# Designing a minibinder for a Pedobacter LuxR-type domain

A phenylalanine stands out among the leucines and isoleucines near the start of this target, offering a broad ring on which a partner might rest. The target is an HTH luxR-type domain-containing protein from an unclassified Pedobacter, possibly just one domain of it, and the binder is a helical protein of 90 residues.

Target: MIYKSKFPLLIFKFNVQEILVLNLISEGLTNQQIGDKIFKSRRTIDGVRVMLLSKSGTKNTAALIAFGFRSGILV

Starting binder: DDELYEEAKRLLARAERILKRMKMPSERKIEKELYRLGKRLQKLFQQLMRSYDDPEKRRRLRKEIRKIMRELRKALREAEKMVEEHEANQ

This is the structural model for those sequences.
Amino acid sequence: MIYKSKFPLLIFKFNVQEILVLNLISEGLTNQQIGDKIFKSRRTIDGVRVMLLSKSGTKNTAALIAFGFRSGILV
Amino acid sequence: DDELYEEAKRLLARAERILKRMKMPSERKIEKELYRLGKRLQKLFQQLMRSYDDPEKRRRLRKEIRKIMRELRKALREAEKMVEEHEANQ
């Protein structure tokens, strides 16, 4: 199916760590659980979450997850 | 994964730039191919990011990603040639 939508660059505005964390957020994991799973500190995950909110232009986790699905970053 | 991902970003940025210059009906087939490849690449990276704890699936996905990137690079060369030839003949 061909659309005249914007080329799929939106996912690529985010780095690999941000996309991984976004996926885990959408699965309902806490920052601590995410850190444990990808071997990063909770503080690191806190910072990644802040960056996700900033880059997506969303104000909270629910909006961020919705953005992820609407934008096609999440499936 | 970071290097593969960054390379993909560069190719997709290149694709976006050439897509903005594609105005002719004769370019429509390659335009559709670029969109198809870009969407496929995005889907493969989505799957790769979700497969963080499955090494075999990640290896298979990386192989497919490299294949799609080769196809994208070839399509970009074709698209750029068509656009340059058209603009040169204007």

All structures and binding outcomes here come from computation, and none is measured. The starting binder, which has no reliable modelled position on the target, is the first running best. Each variant is built from the running best and compared with it. Substitutions always refer to the binder.

## K9E, E16F, K32R and K39R

Is binding lower or higher after these substitutions?

Prediction: Neither; essentially the same.

Helix 1 has a charge reversed and gains an aromatic ring, while helix 2 trades lysines for arginines. The binder docks convincingly neither before nor after, so there are no trustworthy contacts to interpret. The starting design remains the running best.

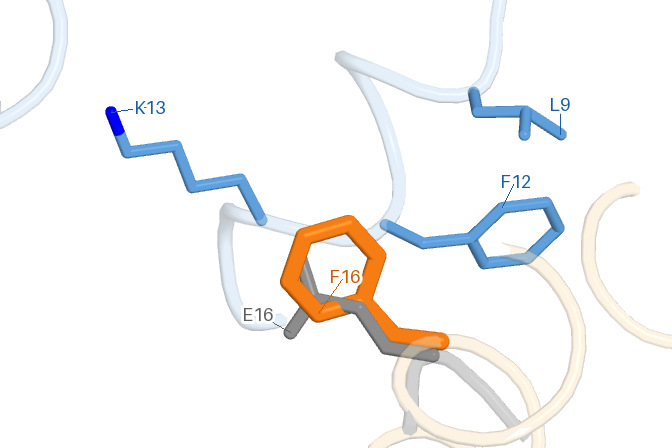
E16F near target L9, F12 and K13, with the old binder laid onto the new pose, the old side chain gray, the new one orange and target residues blue. Dashes in these pictures mark polar contacts in a single prediction; the text counts only contacts that most of the models share.

## Y5F, E16Q, K39F and Q42R

Does this set tend to improve or spoil binding?

Prediction: It tends to improve it.

A credible complex appears. From helix 1, F5 lies against target F12, N15, V16 and I19, and Q16 meets target L9. From helix 2, F39 covers target P8, and R42 reaches target P8 and I11. This largely nonpolar surface plausibly welcomes phenylalanine rings, though no substitution can be credited alone. All four carry forward.

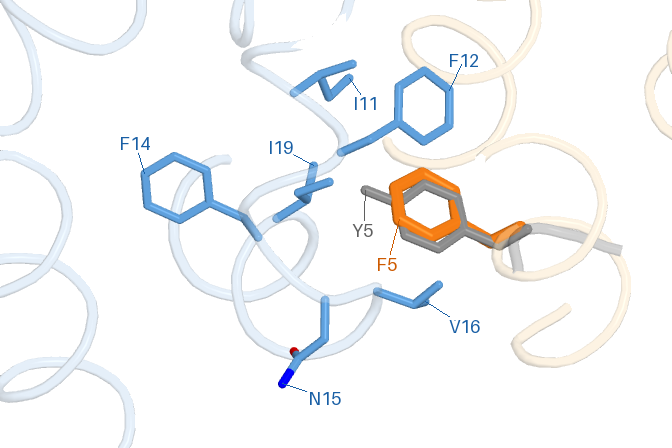
Y5F with target I11, F12, F14, N15, V16 and I19.

## K81R

Does K81R leave binding unchanged?

Prediction: Yes, essentially unchanged.

This helix 3 position keeps its positive charge and has no lasting contact with the target in either form. The running best keeps K81.

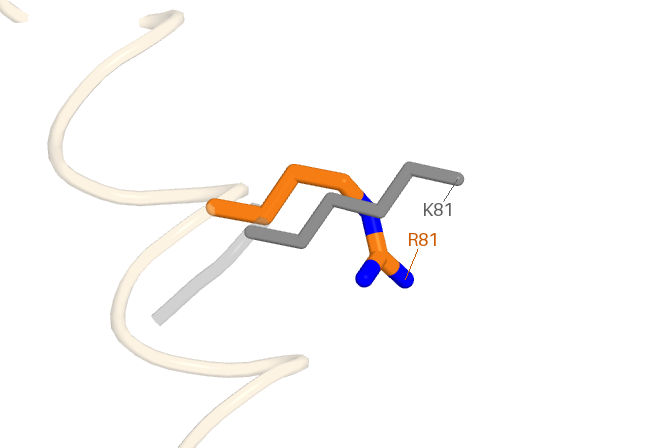
K81R, with no target residue close enough to draw.

## Y35V

Does Y35V improve or worsen binding?

Prediction: Neither; it looks neutral.

In helix 2, Y35 rests on target F7, whereas the smaller valine only grazes target I2 and F7. Meanwhile, binder F39 picks up target F7, and binder E31 forms a salt bridge with target K4, which may compensate. Y35 stays.

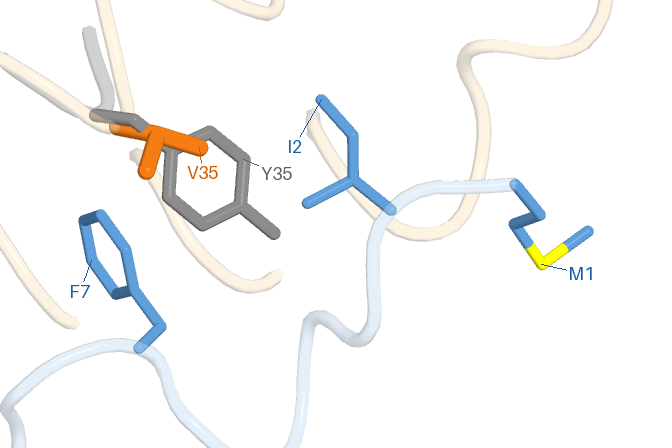
Y35V with target M1, I2 and F7.

## M49I

Is M49I a gain, a loss or neutral for binding?

Prediction: A large gain.

Methionine in helix 2 contacts target V16 and I19; isoleucine keeps these and adds target L20. Its branched, less flexible side chain probably fits this hydrophobic patch more snugly. Binder Q46 also gains a hydrogen bond to the backbone of target I73, while binder F45 leaves target F12. I49 joins the running best.

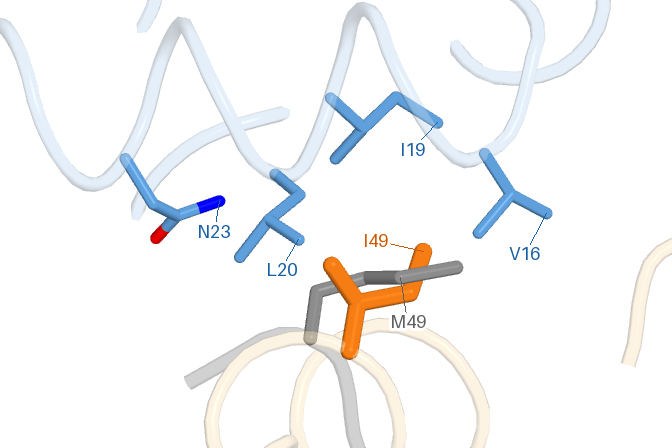
M49I with target V16, I19, L20 and N23.

## R28H, F39I, R42K and I49V

Is binding lower or higher after these helix 2 substitutions?

Prediction: Much lower.

Position 28 stays clear of the target, but the others give up contact: I39 only brushes target P8, K42 lacks arginine's reach to target G72, and V49 loses target V16. New packing by binder F45 and Q46 apparently cannot offset this. Shorter side chains may fill the interface poorly, but their effects cannot be separated. None is kept.

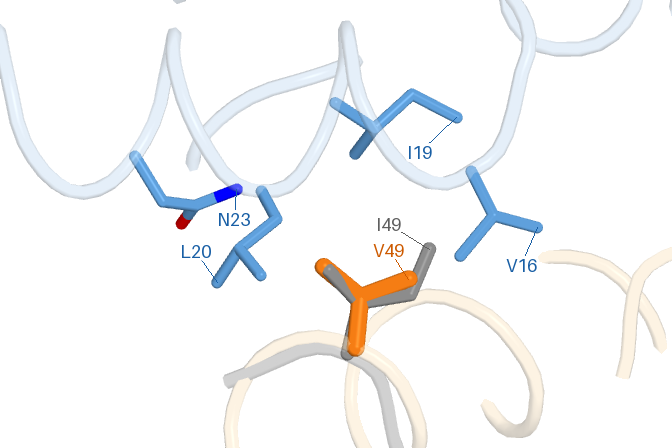
I49V with target V16, I19, L20 and N23.

## M24E

Does M24E tend to improve or spoil binding?

Prediction: It seems to do neither.

Neither residue at this loop position steadily engages the target, so the added charge probably faces solvent. Binder F39 gains contact with target Y3, to no evident benefit. M24 stays.

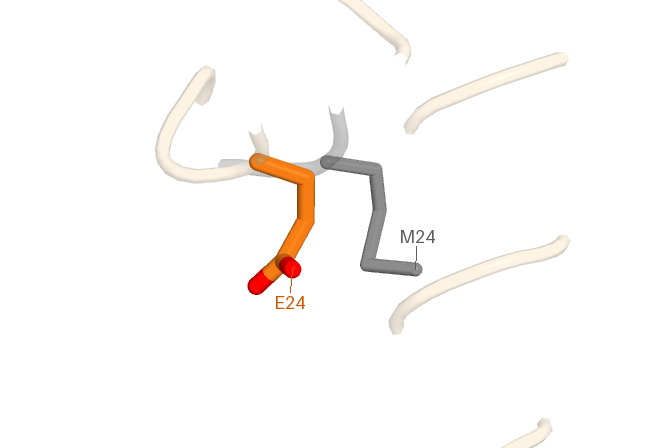
M24E, with no target residue within drawing range.

## F5Y and Q46R

Does this pair leave binding unchanged?

Prediction: No, binding goes down sharply.

Y5 keeps most of phenylalanine's packing and hydrogen bonds to the backbone of target I11 and F14, but binder A8 loses target F12. In helix 2, R46 retains glutamine's bond to the target G72 backbone and trades the bond to target I73 for packing on I73 and V75. Burying tyrosine's hydroxyl may cost more than its bonds repay, though the pair leaves the cause uncertain. The running best is unchanged.

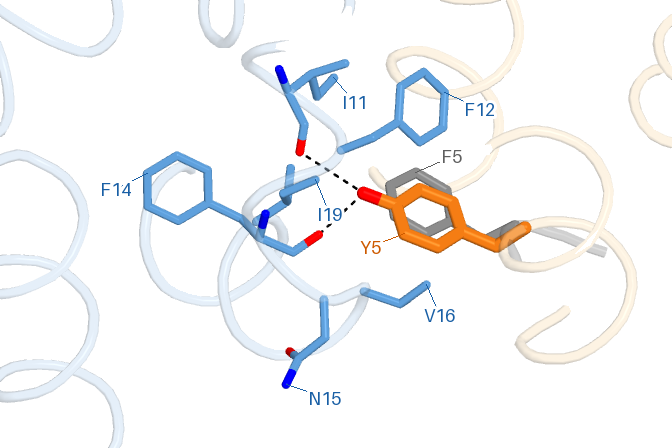
F5Y with target I11, F12, F14, N15, V16 and I19.

## L12A and Q46R

Does this pair improve or worsen binding?

Prediction: It improves it.

In helix 1, A12 keeps leucine's contact with target F12 but gives up target F7. R46 again bonds to the target G72 backbone and lies along target I73 and V75. Binder R42 gains a hydrogen bond to the target S71 backbone, while binder Y52 loses target L24.

Arginine suits this C-terminal stretch chemically, with a tip for backbone carbonyls and a stem for nonpolar neighbours. Its presence in both variants casts suspicion on F5Y for the previous decline, although L12A could be what makes R46 useful. Both substitutions carry forward.

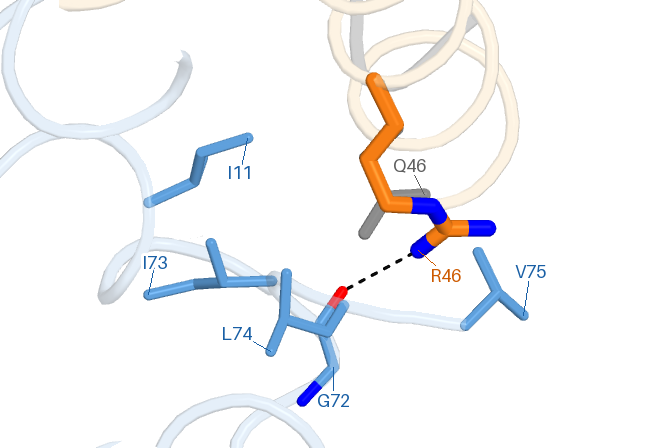
Q46R with target I11, G72, I73, L74 and V75.

## A12R, L19I, R42F and I49K

Is this combination a gain, a loss or neutral?

Prediction: A large loss.

The binder no longer docks reliably. Charges replace A12 and I49, which face hydrophobic target residues, and phenylalanine cannot make R42's hydrogen bond. L19I alters a helix 1 contact with target F7. Any of these could contribute, and none is kept.

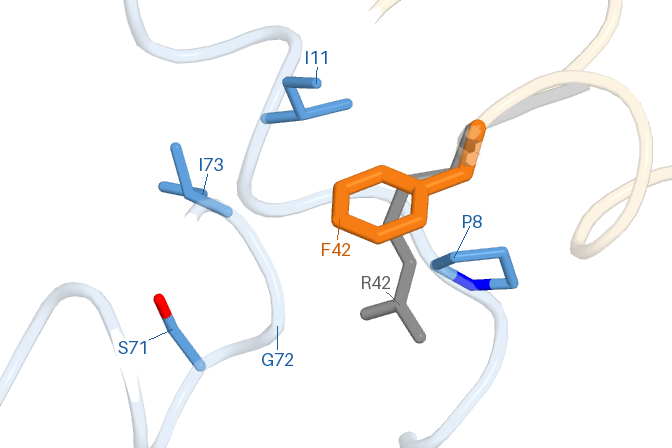
R42F with target P8, I11, S71, G72 and I73, the variant laid onto the earlier design's pose.

## A15G, F39S, R42E and R46Q

Is binding lower or higher after these substitutions?

Prediction: Much lower.

G15 in helix 1 scarcely reaches target F7, and S39 lets go of target P8. E42 retains only target I11, while Q46 keeps the bond to target G72 without arginine's packing. Despite new contacts from binder Y35 and Y52, this widespread thinning probably explains the decline. The running best stands.

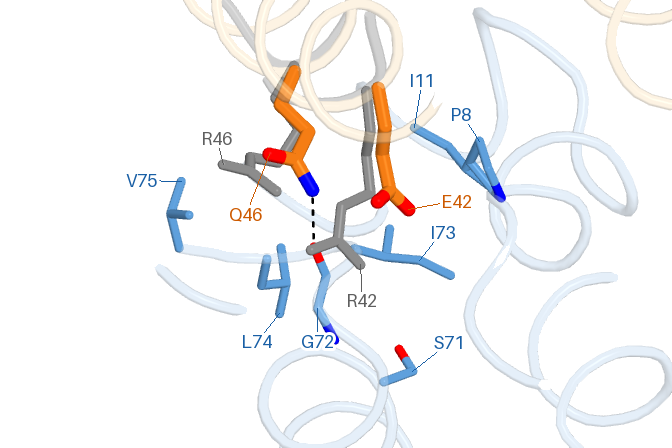
R46Q and R42E with target P8, I11 and S71 through V75.

## F5E, A13G, M22F and R46K

Does this set tend to improve or spoil binding?

Prediction: It spoils it badly.

No dependable complex remains. F5E puts a charge where a ring met target I11, F12, V16 and I19, making it a likely culprit. However, glycine may also loosen helix 1, M22F alters a loop whose backbone bonds to target K4, and lysine lacks R46's broad bonding tip. All are discarded.

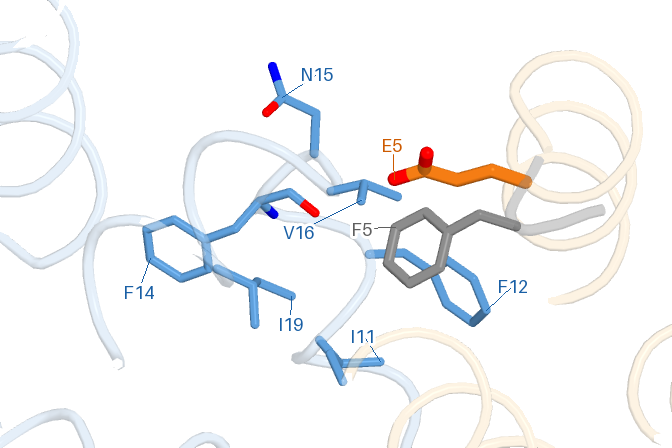
F5E with target I11, F12, F14, N15, V16 and I19.

## R50Y

Does R50Y leave binding unchanged?

Prediction: No, binding goes down.

Tyrosine preserves this helix 2 position's contact with target N23 and adds a hydrogen bond to the target I73 backbone. The contacts do not explain the decline, a reminder that an extra bond need not help. R50 stays.

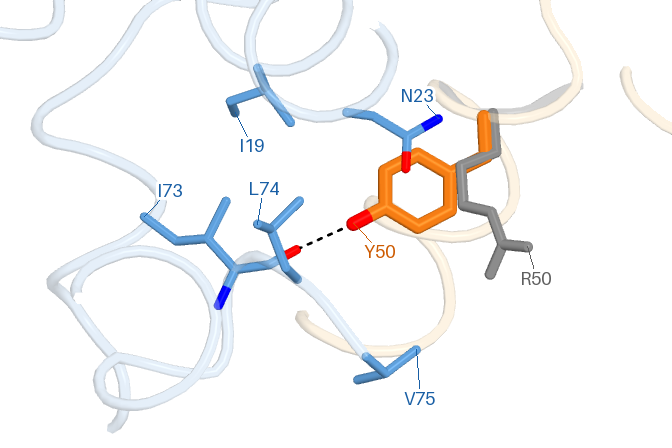
R50Y with target I19, N23, I73, L74 and V75.

## D2V, A13M, L19V and R42N

Does this set improve or worsen binding?

Prediction: It worsens it greatly.

The docking becomes uncertain. D2 and A13 in helix 1 only skim the target in the running best, whereas L19 contacts target F7 and R42 spans target P8 to S71. Shortening the latter pair is a plausible, unproven cause. Nothing carries forward.

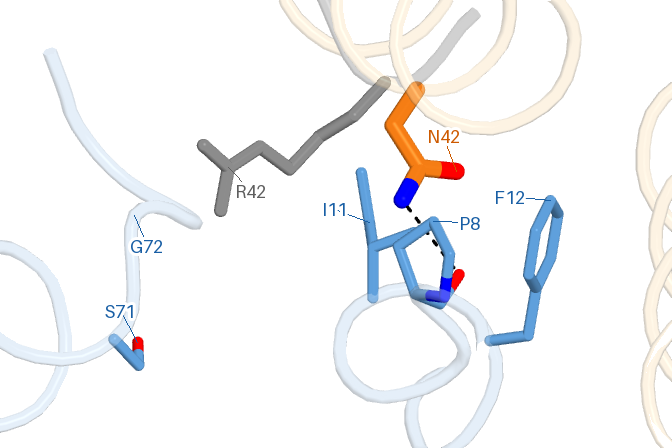
R42N with target P8, I11, F12, S71 and G72.

## A15V, L19F, R46W and R50Q

Is this combination a gain, a loss or neutral?

Prediction: A large loss.

Again there is no credible complex. Larger residues at 15 and 19 may crowd target F7, while W46 and Q50 remove arginines facing the target's C-terminus and N23. Responsibility cannot be assigned, and the running best stands.

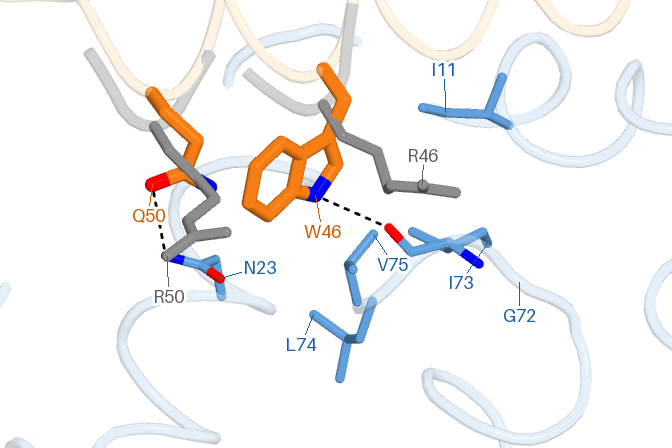
R46W and R50Q with target I11, N23 and G72 through V75.

## R42E

Is binding lower or higher after R42E?

Prediction: Much lower.

Glutamate still touches target P8 and I11 but loses target G72 and the hydrogen bond to the S71 backbone. Shorter and negatively charged, it cannot donate a bond to a carbonyl, which probably explains the drop. This substitution alone could also account for the earlier decline involving E42. R42 stays.

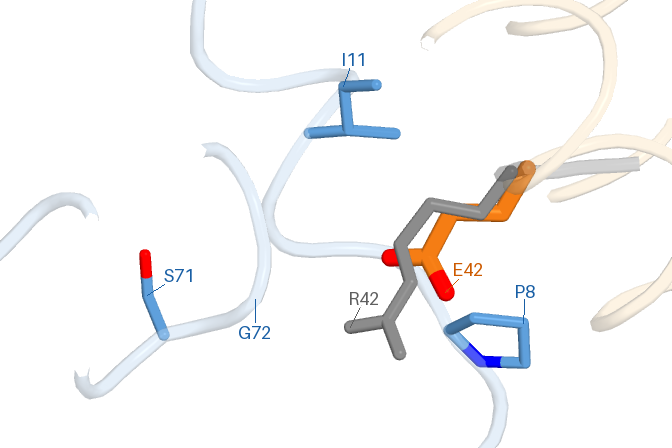
R42E with target P8, I11, S71 and G72.

## A13D and Y52D

Does this pair tend to improve or spoil binding?

Prediction: It tends to spoil it.

Position 13 grazes target L9 either way. In the loop after helix 2, Y52 rests on target L20 and K37, and aspartate loses that contact. The missing ring is the likelier cause, though A13D may contribute. Neither is kept.

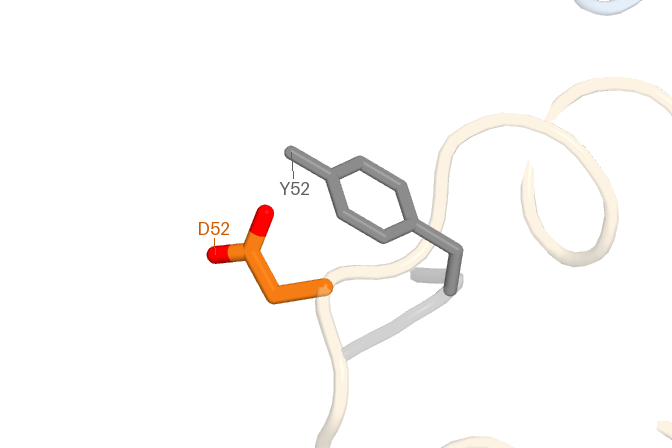
Y52D, with the old binder laid onto the new pose and no target residue near enough to draw.

## G38L

Does G38L leave binding unchanged?

Prediction: No, binding goes down.

Glycine in helix 2 skims target F7 and P8. Leucine presses on target P8 and L9, and binder L41 and F45 gain target F12, but binder A15, L19 and Y35 all lose target F7. The added bulk seems to displace that ring from its seat. G38 stays.

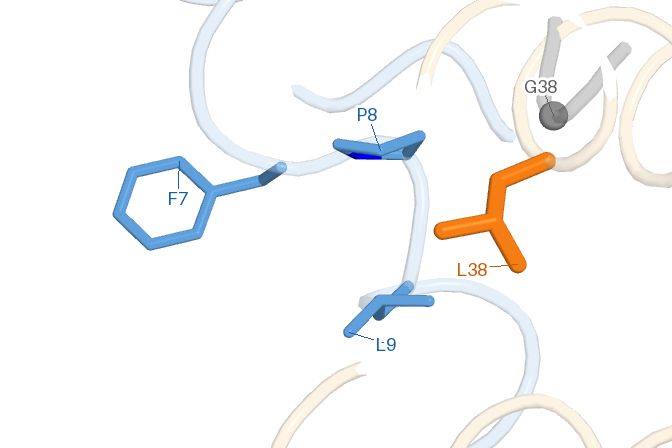
G38L with target F7, P8 and L9.

## The final design

The best design overall is the L12A and Q46R variant, which also carries Y5F, E16Q, K39F, Q42R and M49I. It has a confidently modelled interface and is predicted to bind far better than the start.

Final binder: DDELFEEAKRLAARAQRILKRMKMPSERKIEKELYRLGFRLRKLFRQLIRSYDDPEKRRRLRKEIRKIMRELRKALREAEKMVEEHEANQ

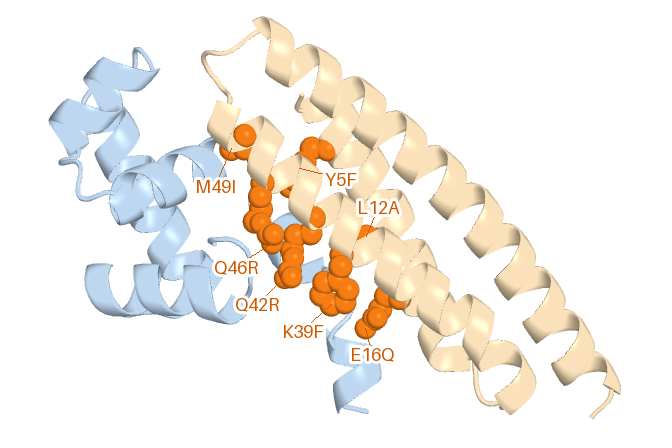
The final complex, with the target pale blue, the binder pale orange and side chains that differ from the start as orange spheres.

## What this target wants

The predictions favor close nonpolar packing, with isoleucine at binder position 49 against target V16, I19 and L20, and phenylalanine at 5 against target I11, F12, V16 and I19. They also favor arginine at 42 and, alongside A12, at 46, bonding to the backbone of target S71 and G72. Single substitutions support I49 and R42 directly; F5 and R46 rest on combined changes.

Around these, the favored design places F39 on target P8, R50 by target N23 and Y52 on target L20 and K37. Binder A15 and L19 meet target F7, and G38 appears to leave it room.

The predictions argue against glutamate at 42, leucine at 38 and tyrosine at 50 and, less directly, against charges at 5, 12 or 49, tyrosine at 5, and shorter side chains at the main contacts. Added hydrogen bonds alone do not guarantee better predicted binding, and the substitutions tried away from the interface, at 24 and 81, make little difference.